# A minibinder against a Micrococcales thioesterase

The starting design is a 70-residue minibinder that lays a long strand between two strands of its target, a thioesterase from Micrococcales, and pairs with both through backbone hydrogen bonds. A helix lies over this shared sheet, and a second binder strand runs alongside the target. All structures and binding effects described here are predicted by computation, and none has been measured in a laboratory.

Target sequence: MSRQLHLARLTARPRAAIPGQGLFDPSVTHLRVHPGDLDVFRHVNNGVYLQMMDVARTNLIADLGGSALLRERGWYPVVASSTVSYKRSLRLWQRFTITSRVLGWDPRVVYVEQEFTRAGQHVARARGRKRPT

Starting binder sequence: DPNGLAVGVQVVVFLPKGMSEKERKELEKEVEKAAKKTEEYLKEKNKREGDPDAPIPTFVNRLPFFPFHQ

Structure prediction before any mutation:
Amino acid sequence: MSRQLHLARLTARPRAAIPGQGLFDPSVTHLRVHPGDLDVFRHVNNGVYLQMMDVARTNLIADLGGSALLRERGWYPVVASSTVSYKRSLRLWQRFTITSRVLGWDPRVVYVEQEFTRAGQHVARARGRKRPT
Amino acid sequence: DPNGLAVGVQVVVFLPKGMSEKERKELEKEVEKAAKKTEEYLKEKNKREGDPDAPIPTFVNRLPFFPFHQ
């Protein structure tokens, strides 16, 4: 399944908000590299990284209860600029997380950090999830 | 960090329907300033986290702001 289709499905049916999720609390999205993420040279190209970040950022907004609010207001999020630092390649079938968080804002823009990490201890601690449920 | 794969900072704007062309152009100026802040942020983050050979961001994607055709 392409990440464009993944994002469309998630946009149509966002995941449930997390009760008590604060504006600066991280949102964790678990992903796995699929064959559809690879180009003909078997690499995950930069555009697919951006698409994976789109999926994770949609979850960040949903976790905060923002999906319903934006729909009520008729507003939609647009990524106007992306700056990315790549350290290590993703491999086919690799499991990883994207941890998304709001860093802050200026009057017209919001800054969102999205960090790709191999699955493991970081996932458990990054969630910080003592959810009241 | 041996588990780190990539990190990005996105400049996100929330647009109402019907934003005028003038409003869009004014927002583009703010976005340009914001993009420079994200570059400095990642540069400083890379320094603090102790990878002096970490690649400089090799890609900055600035979506065409309202690619109104045509």
């Amino acid at each position: 399944m392409s990440r464009q289709l993944h994002l469309a499905r998630l946009t149509a049916r966002p995941r449930a908000a997390i009760p008590g999720q604060g504006l600066f609390d991280p949102s964790v999205t678990h992903l796995r590299v699929h064959p559809g993420d690879l180009d003909v040279f078997r690499h995950v190209n930069n555009g697919v990284y951006l698409q994976m970040m789109d999926v994770a950022r949609t979850n960040l907004i949903a976790d905060l209860g923002g999906s319903a609010l934006l729909r009520e207001r008729g507003w939609y999020p647009v990524v106007a600029s992306s700056t990315v630092s790549y350290k290590r390649s993703l491999r086919l079938w690799q499991r990883f997380t994207i941890t998304s968080r709001v860093l802050g804002w200026d009057p017209r823009v919001v800054y969102v950090e999205q960090e790709f990490t191999r699955a493991g201890q970081h996932v458990a601690r990054a969630r910080g999830r003592k959810r009241p449920t | 960090d041996p588990n780190g794969l990539a990190v990005g900072v996105q400049v996100v704007v929330f647009l109402p329907k019907g934003m005028s062309e003038k409003e869009r152009k004014e927002l583009e100026k703010e976005v340009e300033k914001a993009a420079k802040k994200t570059e400095e942020y990642l540069k400083e983050k890379n320094k603090r986290e102790g990878d002096p050979d970490a690649p400089i961001p090799t890609f900055v994607n600035r979506l065409p702001f309202f690619p109104f055709h045509q």

The binder's long strand, Leu5 to Leu15, has target residues Tyr76 to Arg88 on one side and Val110 to Phe116 on the other. From the binder's helix, Tyr41 rests against target Leu103, while Lys37 and Lys45 form salt bridges with target Asp106 and Glu113, respectively. Each round makes substitutions in the running best, initially this design, and is compared with it.

## Round 1: p.Val11Ala

With p.Val11Ala, the modelled interaction gets weaker. The binder's valine sits in the long strand among target Ser81, Val109 and Tyr111. Alanine preserves the backbone pairing, but its methyl group reaches only Tyr111, which suggests that it leaves the site underfilled. Valine stays.

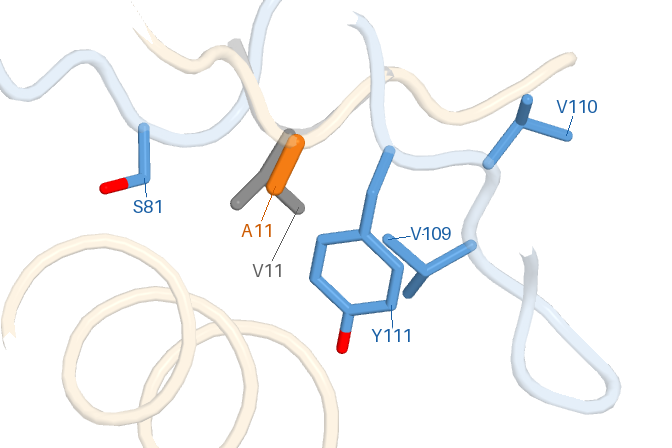
The p.Val11Ala site, with the old side chain gray, the new one orange, and target Ser81, Val109, Val110 and Tyr111 blue. Here and below, any dashes link polar atoms that lie close in one sampled model; the text counts only contacts that most of the models share.

## Round 2: p.Pro57Gly

The p.Pro57Gly variant ranks about level with the running best. Proline, in the binder's second strand, only grazes target Thr83 to Ser85. Glycine makes a backbone hydrogen bond with target Tyr86, but its flexibility may offset that gain. The substitution is not kept.

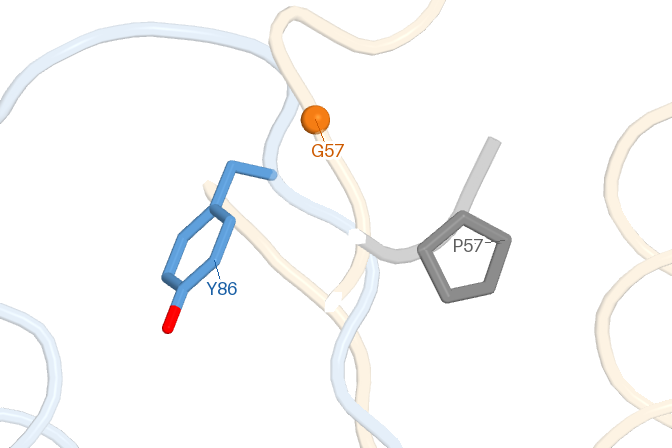
The p.Pro57Gly site beside target Tyr86, with the old binder superimposed on the new pose.

## Round 3: p.Tyr41Leu

The substitution p.Tyr41Leu is predicted to impair binding. The binder's helical tyrosine lies against target Leu103 and Glu113 and hydrogen-bonds to the latter. Leucine gives up these contacts and touches target Tyr111 instead. A ring tipped with a hydroxyl probably suits this partly nonpolar, partly charged surface better, and tyrosine remains.

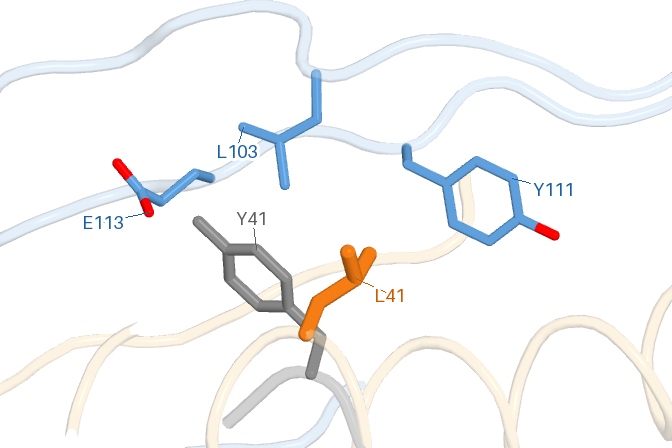
The p.Tyr41Leu site with target Leu103, Tyr111 and Glu113.

## Round 4: p.Pro2Asp

Predicted binding is essentially unchanged by p.Pro2Asp. Proline, in the binder's N-terminal loop, makes only glancing contact with target Arg88 and Arg118. Aspartate gains a backbone hydrogen bond to Arg88, but its charge finds no steady salt bridge. It is not carried forward.

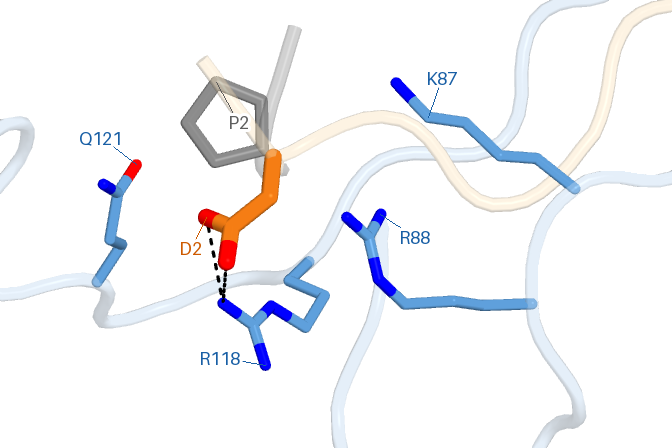
The p.Pro2Asp site near target Lys87, Arg88, Arg118 and Gln121.

## Round 5: p.Val11Met

With p.Val11Met, the design ranks far lower. Methionine meets the same target residues as valine, Ser81, Val109 and Tyr111, but nearby binder Val9 loses target Leu103, and binder Gln10 loses its hydrogen bond to target Ser82. Taken with the alanine result, this suggests a site fitted to a compact, branched side chain. Valine is retained.

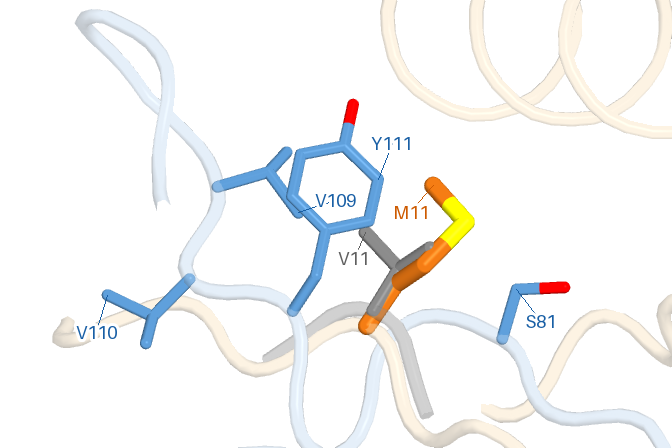
The p.Val11Met site among target Ser81, Val109, Val110 and Tyr111.

## Round 6: p.Gly8Ala and p.Thr38Ser

Together, p.Gly8Ala and p.Thr38Ser make the modelled interaction stronger. In the long strand, alanine keeps glycine's backbone bond with target Gln114 and sets a methyl group against target Met53 and Val84. In the helix, serine gives up threonine's hydrogen bond to target Thr83 and most of its contact with target Tyr111. Filling a nonpolar gap at position 8 is a plausible explanation, but neither substitution is tested alone. Both enter the running best.

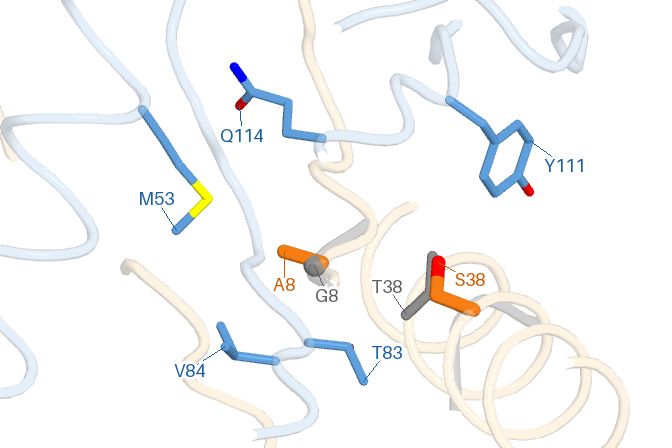
The p.Gly8Ala and p.Thr38Ser sites with target Met53, Thr83, Val84, Tyr111 and Gln114.

## Round 7: p.Val7Thr

The substitution p.Val7Thr is expected neither to help nor to hurt. Threonine, branched like valine, maintains the long strand's pairing with target Ser85 and its contact with target Glu113, though it no longer reaches target Glu115. This polar surface seems to tolerate the hydroxyl without rewarding it. Valine stays.

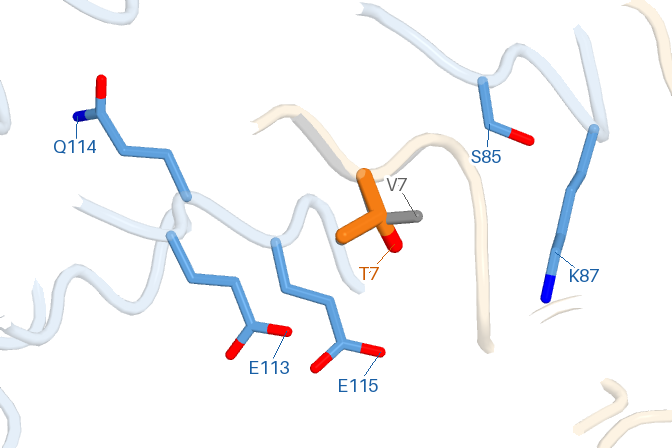
The p.Val7Thr site with target Ser85, Glu113 and Glu115.

## Round 8: p.Lys37Leu

The p.Lys37Leu variant is less likely to bind, by the model. Lysine extends from the binder's helix along target Tyr111 to a salt bridge with target Asp106. Leucine, shorter and uncharged, scarcely reaches either. The lost charge pairing and packing probably both matter, and lysine is kept.

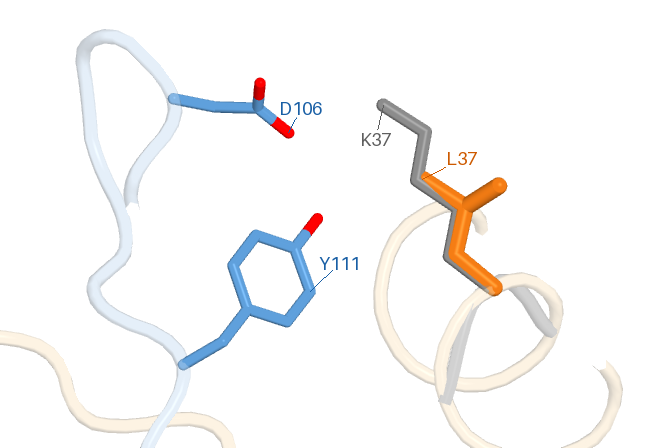
The p.Lys37Leu site beside target Asp106 and Tyr111.

## Round 9: p.Glu26Gly

The ranking hardly moves with p.Glu26Gly. The binder's helical glutamate forms a salt bridge with target Arg108, which glycine replaces with a backbone hydrogen bond. This charge pair appears dispensable, but the running best is unchanged.

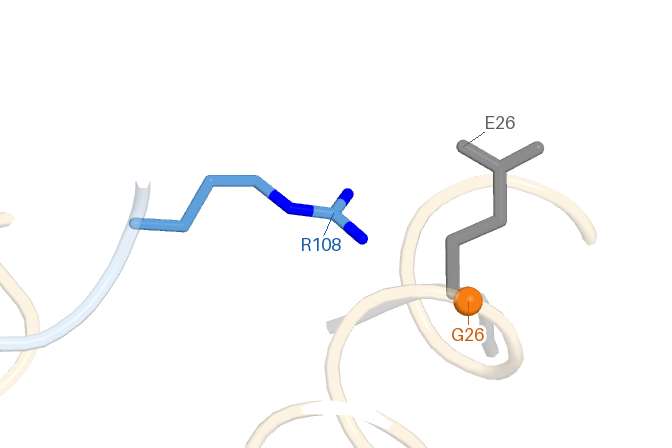
The p.Glu26Gly site beside target Arg108.

## Round 10: p.Pro2Val and p.Glu49Asp

Combining p.Pro2Val with p.Glu49Asp leaves predicted binding much as it was. Valine gives the lightly engaged loop position a backbone hydrogen bond to target Arg118. In the helix, the shorter aspartate loses glutamate's salt bridge with target Lys87 while staying near the like charge of target Glu115. The effects may be small or may cancel; neither substitution is kept.

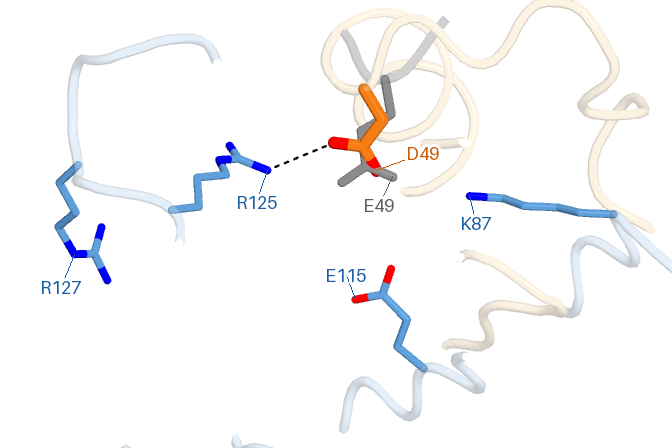
The p.Glu49Asp site with target Lys87, Glu115, Arg125 and Arg127.

## Round 11: p.Lys45Arg

With p.Lys45Arg, the modelled interaction holds steady. Arginine reproduces lysine's salt bridges from the binder's helix to target Glu113 and Glu115, so this acidic patch seems to accept either positive side chain. Lysine remains.

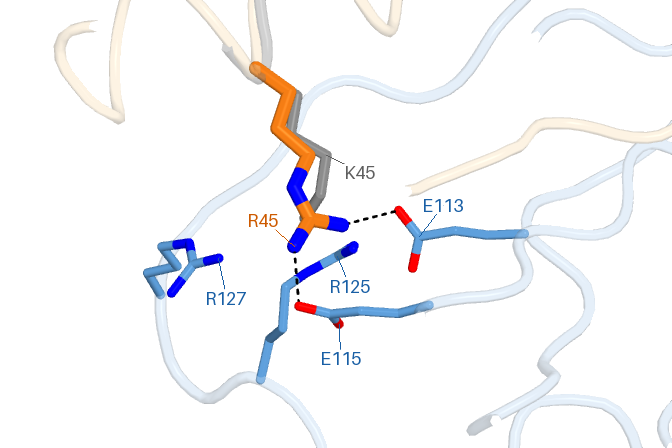
The p.Lys45Arg site with target Glu113, Glu115, Arg125 and Arg127.

## Round 12: p.Ala8Asp and p.Val12Tyr

The pair p.Ala8Asp and p.Val12Tyr is predicted to impair binding severely. Aspartate gains a hydrogen bond to target Ser82 but brings a charge against nonpolar target Met53 and Val84, where alanine's methyl sat. Tyrosine trades valine's contact with target Pro77 for target Arg57 and Val79. Burying a charge, crowding the long strand, or both could be responsible. Both substitutions are discarded.

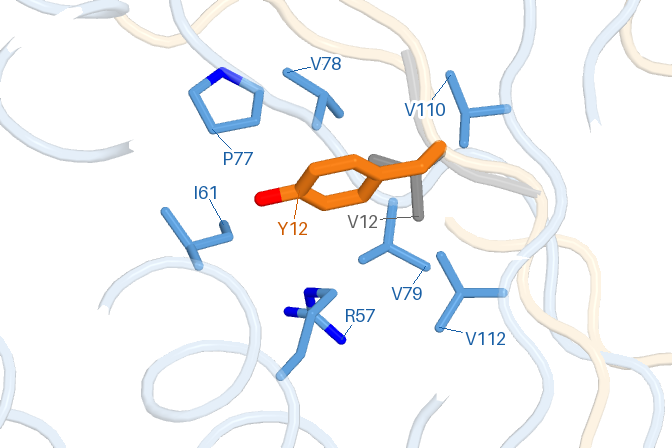
The p.Val12Tyr site with target Arg57, Pro77, Val79 and Val110.

## Round 13: p.Val7Tyr and p.Glu26Asp

A design carrying p.Val7Tyr and p.Glu26Asp ranks alongside the running best. Tyrosine preserves valine's contacts and adds a hydrogen bond to target Glu113, while binder Tyr41 loses its own bond to that residue, perhaps an even exchange. The shorter acid at position 26 lets go of target Arg108. Neither is adopted.

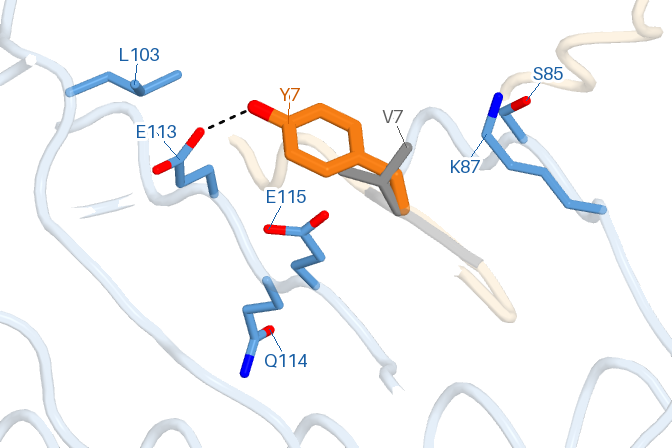
The p.Val7Tyr site with target Ser85, Leu103, Glu113 and Glu115.

## Round 14: p.Val7Leu

The substitution p.Val7Leu is expected to hurt. Leucine keeps valine's contacts with target Ser85, Glu113 and Glu115, so these do not explain the result. Elsewhere, salt bridges from binder Lys45 to target Glu115 and from binder Asp51 to target Lys87 disappear. Leucine generally favors strands less than valine, threonine or tyrosine does, which may contribute. Valine stays.

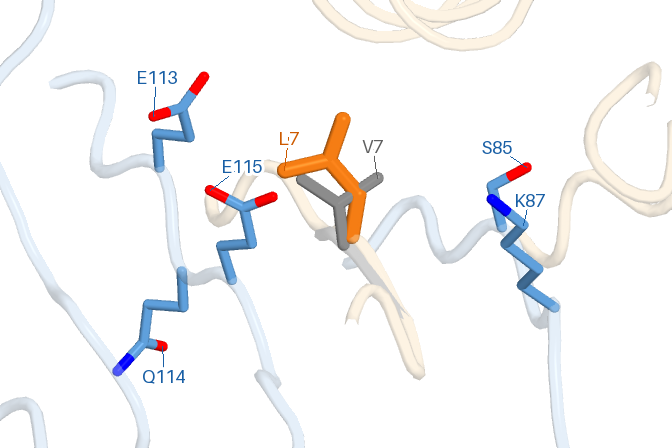
The p.Val7Leu site with target Ser85, Lys87, Glu113 and Glu115.

## Round 15: p.Leu27Phe and p.Glu49Gln

With p.Leu27Phe and p.Glu49Gln, both in the helix, the modelled interaction weakens. Phenylalanine leans on target Arg108 as leucine does. Glutamine removes both the salt bridge with target Lys87 and the like charge near target Glu115. Because round 10 loses that bridge without penalty, its loss is an unconvincing explanation on its own; the larger ring may also matter. The pair is dropped.

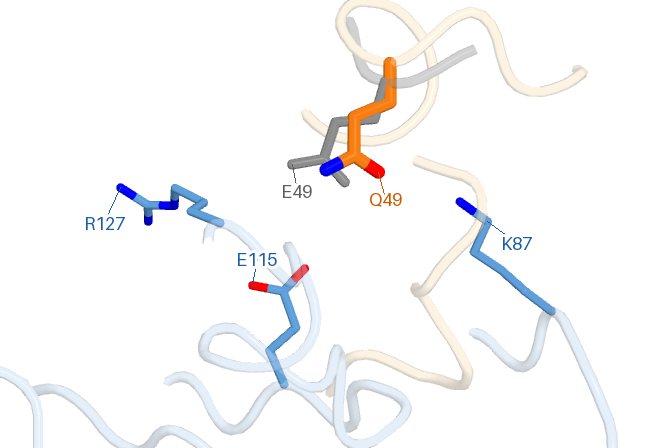
The p.Glu49Gln site near target Lys87, Glu115 and Arg127.

## Round 16: p.Pro57Lys

The substitution p.Pro57Lys is predicted to improve binding. In the running best, this second-strand proline pairs with the backbone of target Val84 and touches target Tyr86. Lysine keeps only the pairing, but binder Pro55 gains a backbone bond with target Tyr86, and binder Asp51 a salt bridge with target Arg88. Lysine may let the segment settle without the looseness of glycine, which brought no gain in the starting design. It joins the running best.

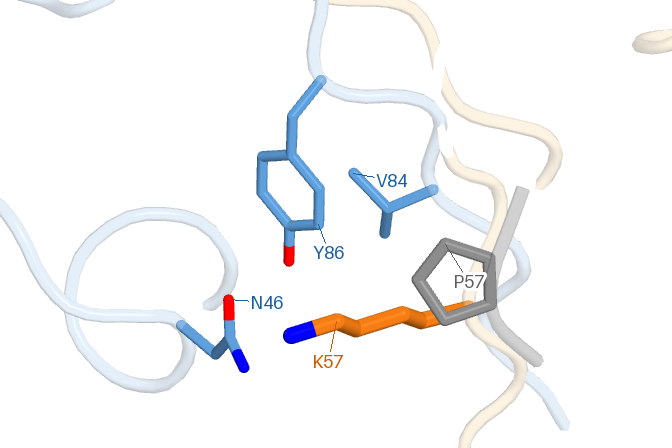
The p.Pro57Lys site with target Asn46, Val84 and Tyr86.

## Round 17: p.Asn46Asp and p.Lys57Gln

After p.Asn46Asp and p.Lys57Gln, the design is about as likely to bind, by the model. The helical aspartate keeps asparagine's hydrogen bond to target Ser85 and adds a salt bridge with target Lys87. Glutamine retains the pairing with target Val84, hydrogen-bonds to target Asn46 and touches target Tyr86. The new polar contacts may only repay the cost of displacing water. Neither substitution is kept.

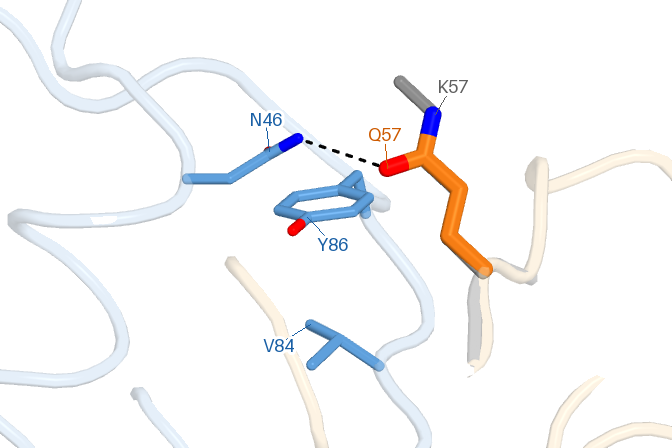
The p.Lys57Gln site with target Asn46, Val84 and Tyr86.

## Round 18: p.Asn3Asp

The p.Asn3Asp variant shows no appreciable change in rank. Both asparagine and aspartate at this loop position pair with target Arg118 backbone to backbone, which probably makes the side chain's charge unimportant. Asparagine stays.

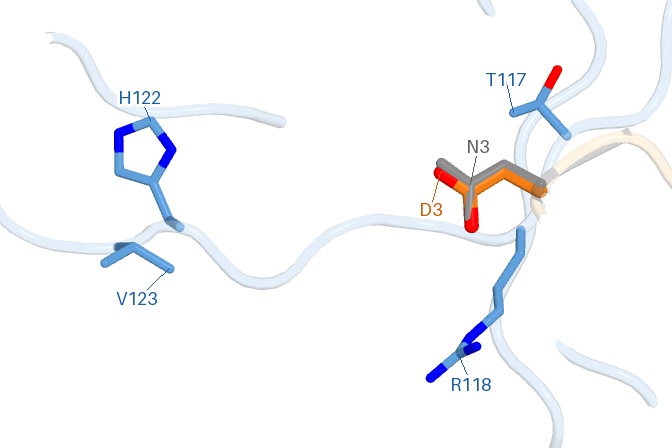
The p.Asn3Asp site with target Thr117, Arg118, His122 and Val123.

## The final design: p.Gly8Ala, p.Thr38Ser and p.Pro57Lys

The overall best design comes from round 16 and carries p.Gly8Ala, p.Thr38Ser and p.Pro57Lys. It ranks far higher than the start, and its interface is predicted with confidence.

Final binder sequence: DPNGLAVAVQVVVFLPKGMSEKERKELEKEVEKAAKKSEEYLKEKNKREGDPDAPIKTFVNRLPFFPFHQ

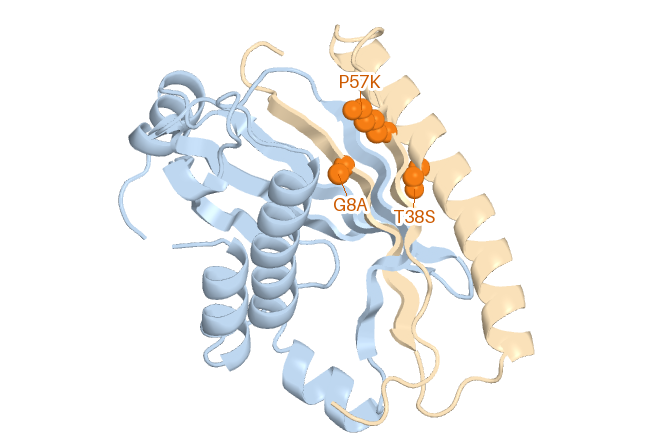
The final complex, with the target pale blue, the binder pale orange, and the side chains that differ from the start as orange spheres.

## What this target wants from a binder

The predictions favor a binder strand, residues 5 to 15, paired with the target along both edges and carrying closely fitted side chains. Position 11 prefers valine to alanine or methionine. Alanine at 8, adopted together with serine at 38, meets target Met53 and Val84. Position 7 accepts the strand-favoring valine, threonine and tyrosine. Binder Leu5 and Phe14 supply nonpolar contacts near the strand's ends, although neither is varied.

In the binder's helix, the model favors tyrosine at 41, lysine at 37 facing target Asp106, and lysine or arginine at 45 facing target Glu113 and Glu115. In the second strand it prefers lysine to proline at 57; glutamine does about as well alongside p.Asn46Asp, so the charge may be unnecessary. Binder positions 2, 3 and 26 tolerate the changes tried.

The predictions argue against leucine at binder positions 7, 37 or 41, and against phenylalanine at 27 combined with glutamine at 49. They disfavor most strongly methionine at 11 and the combination of aspartate at 8 with tyrosine at 12, changes that put bulk or charge into the middle of the paired strand.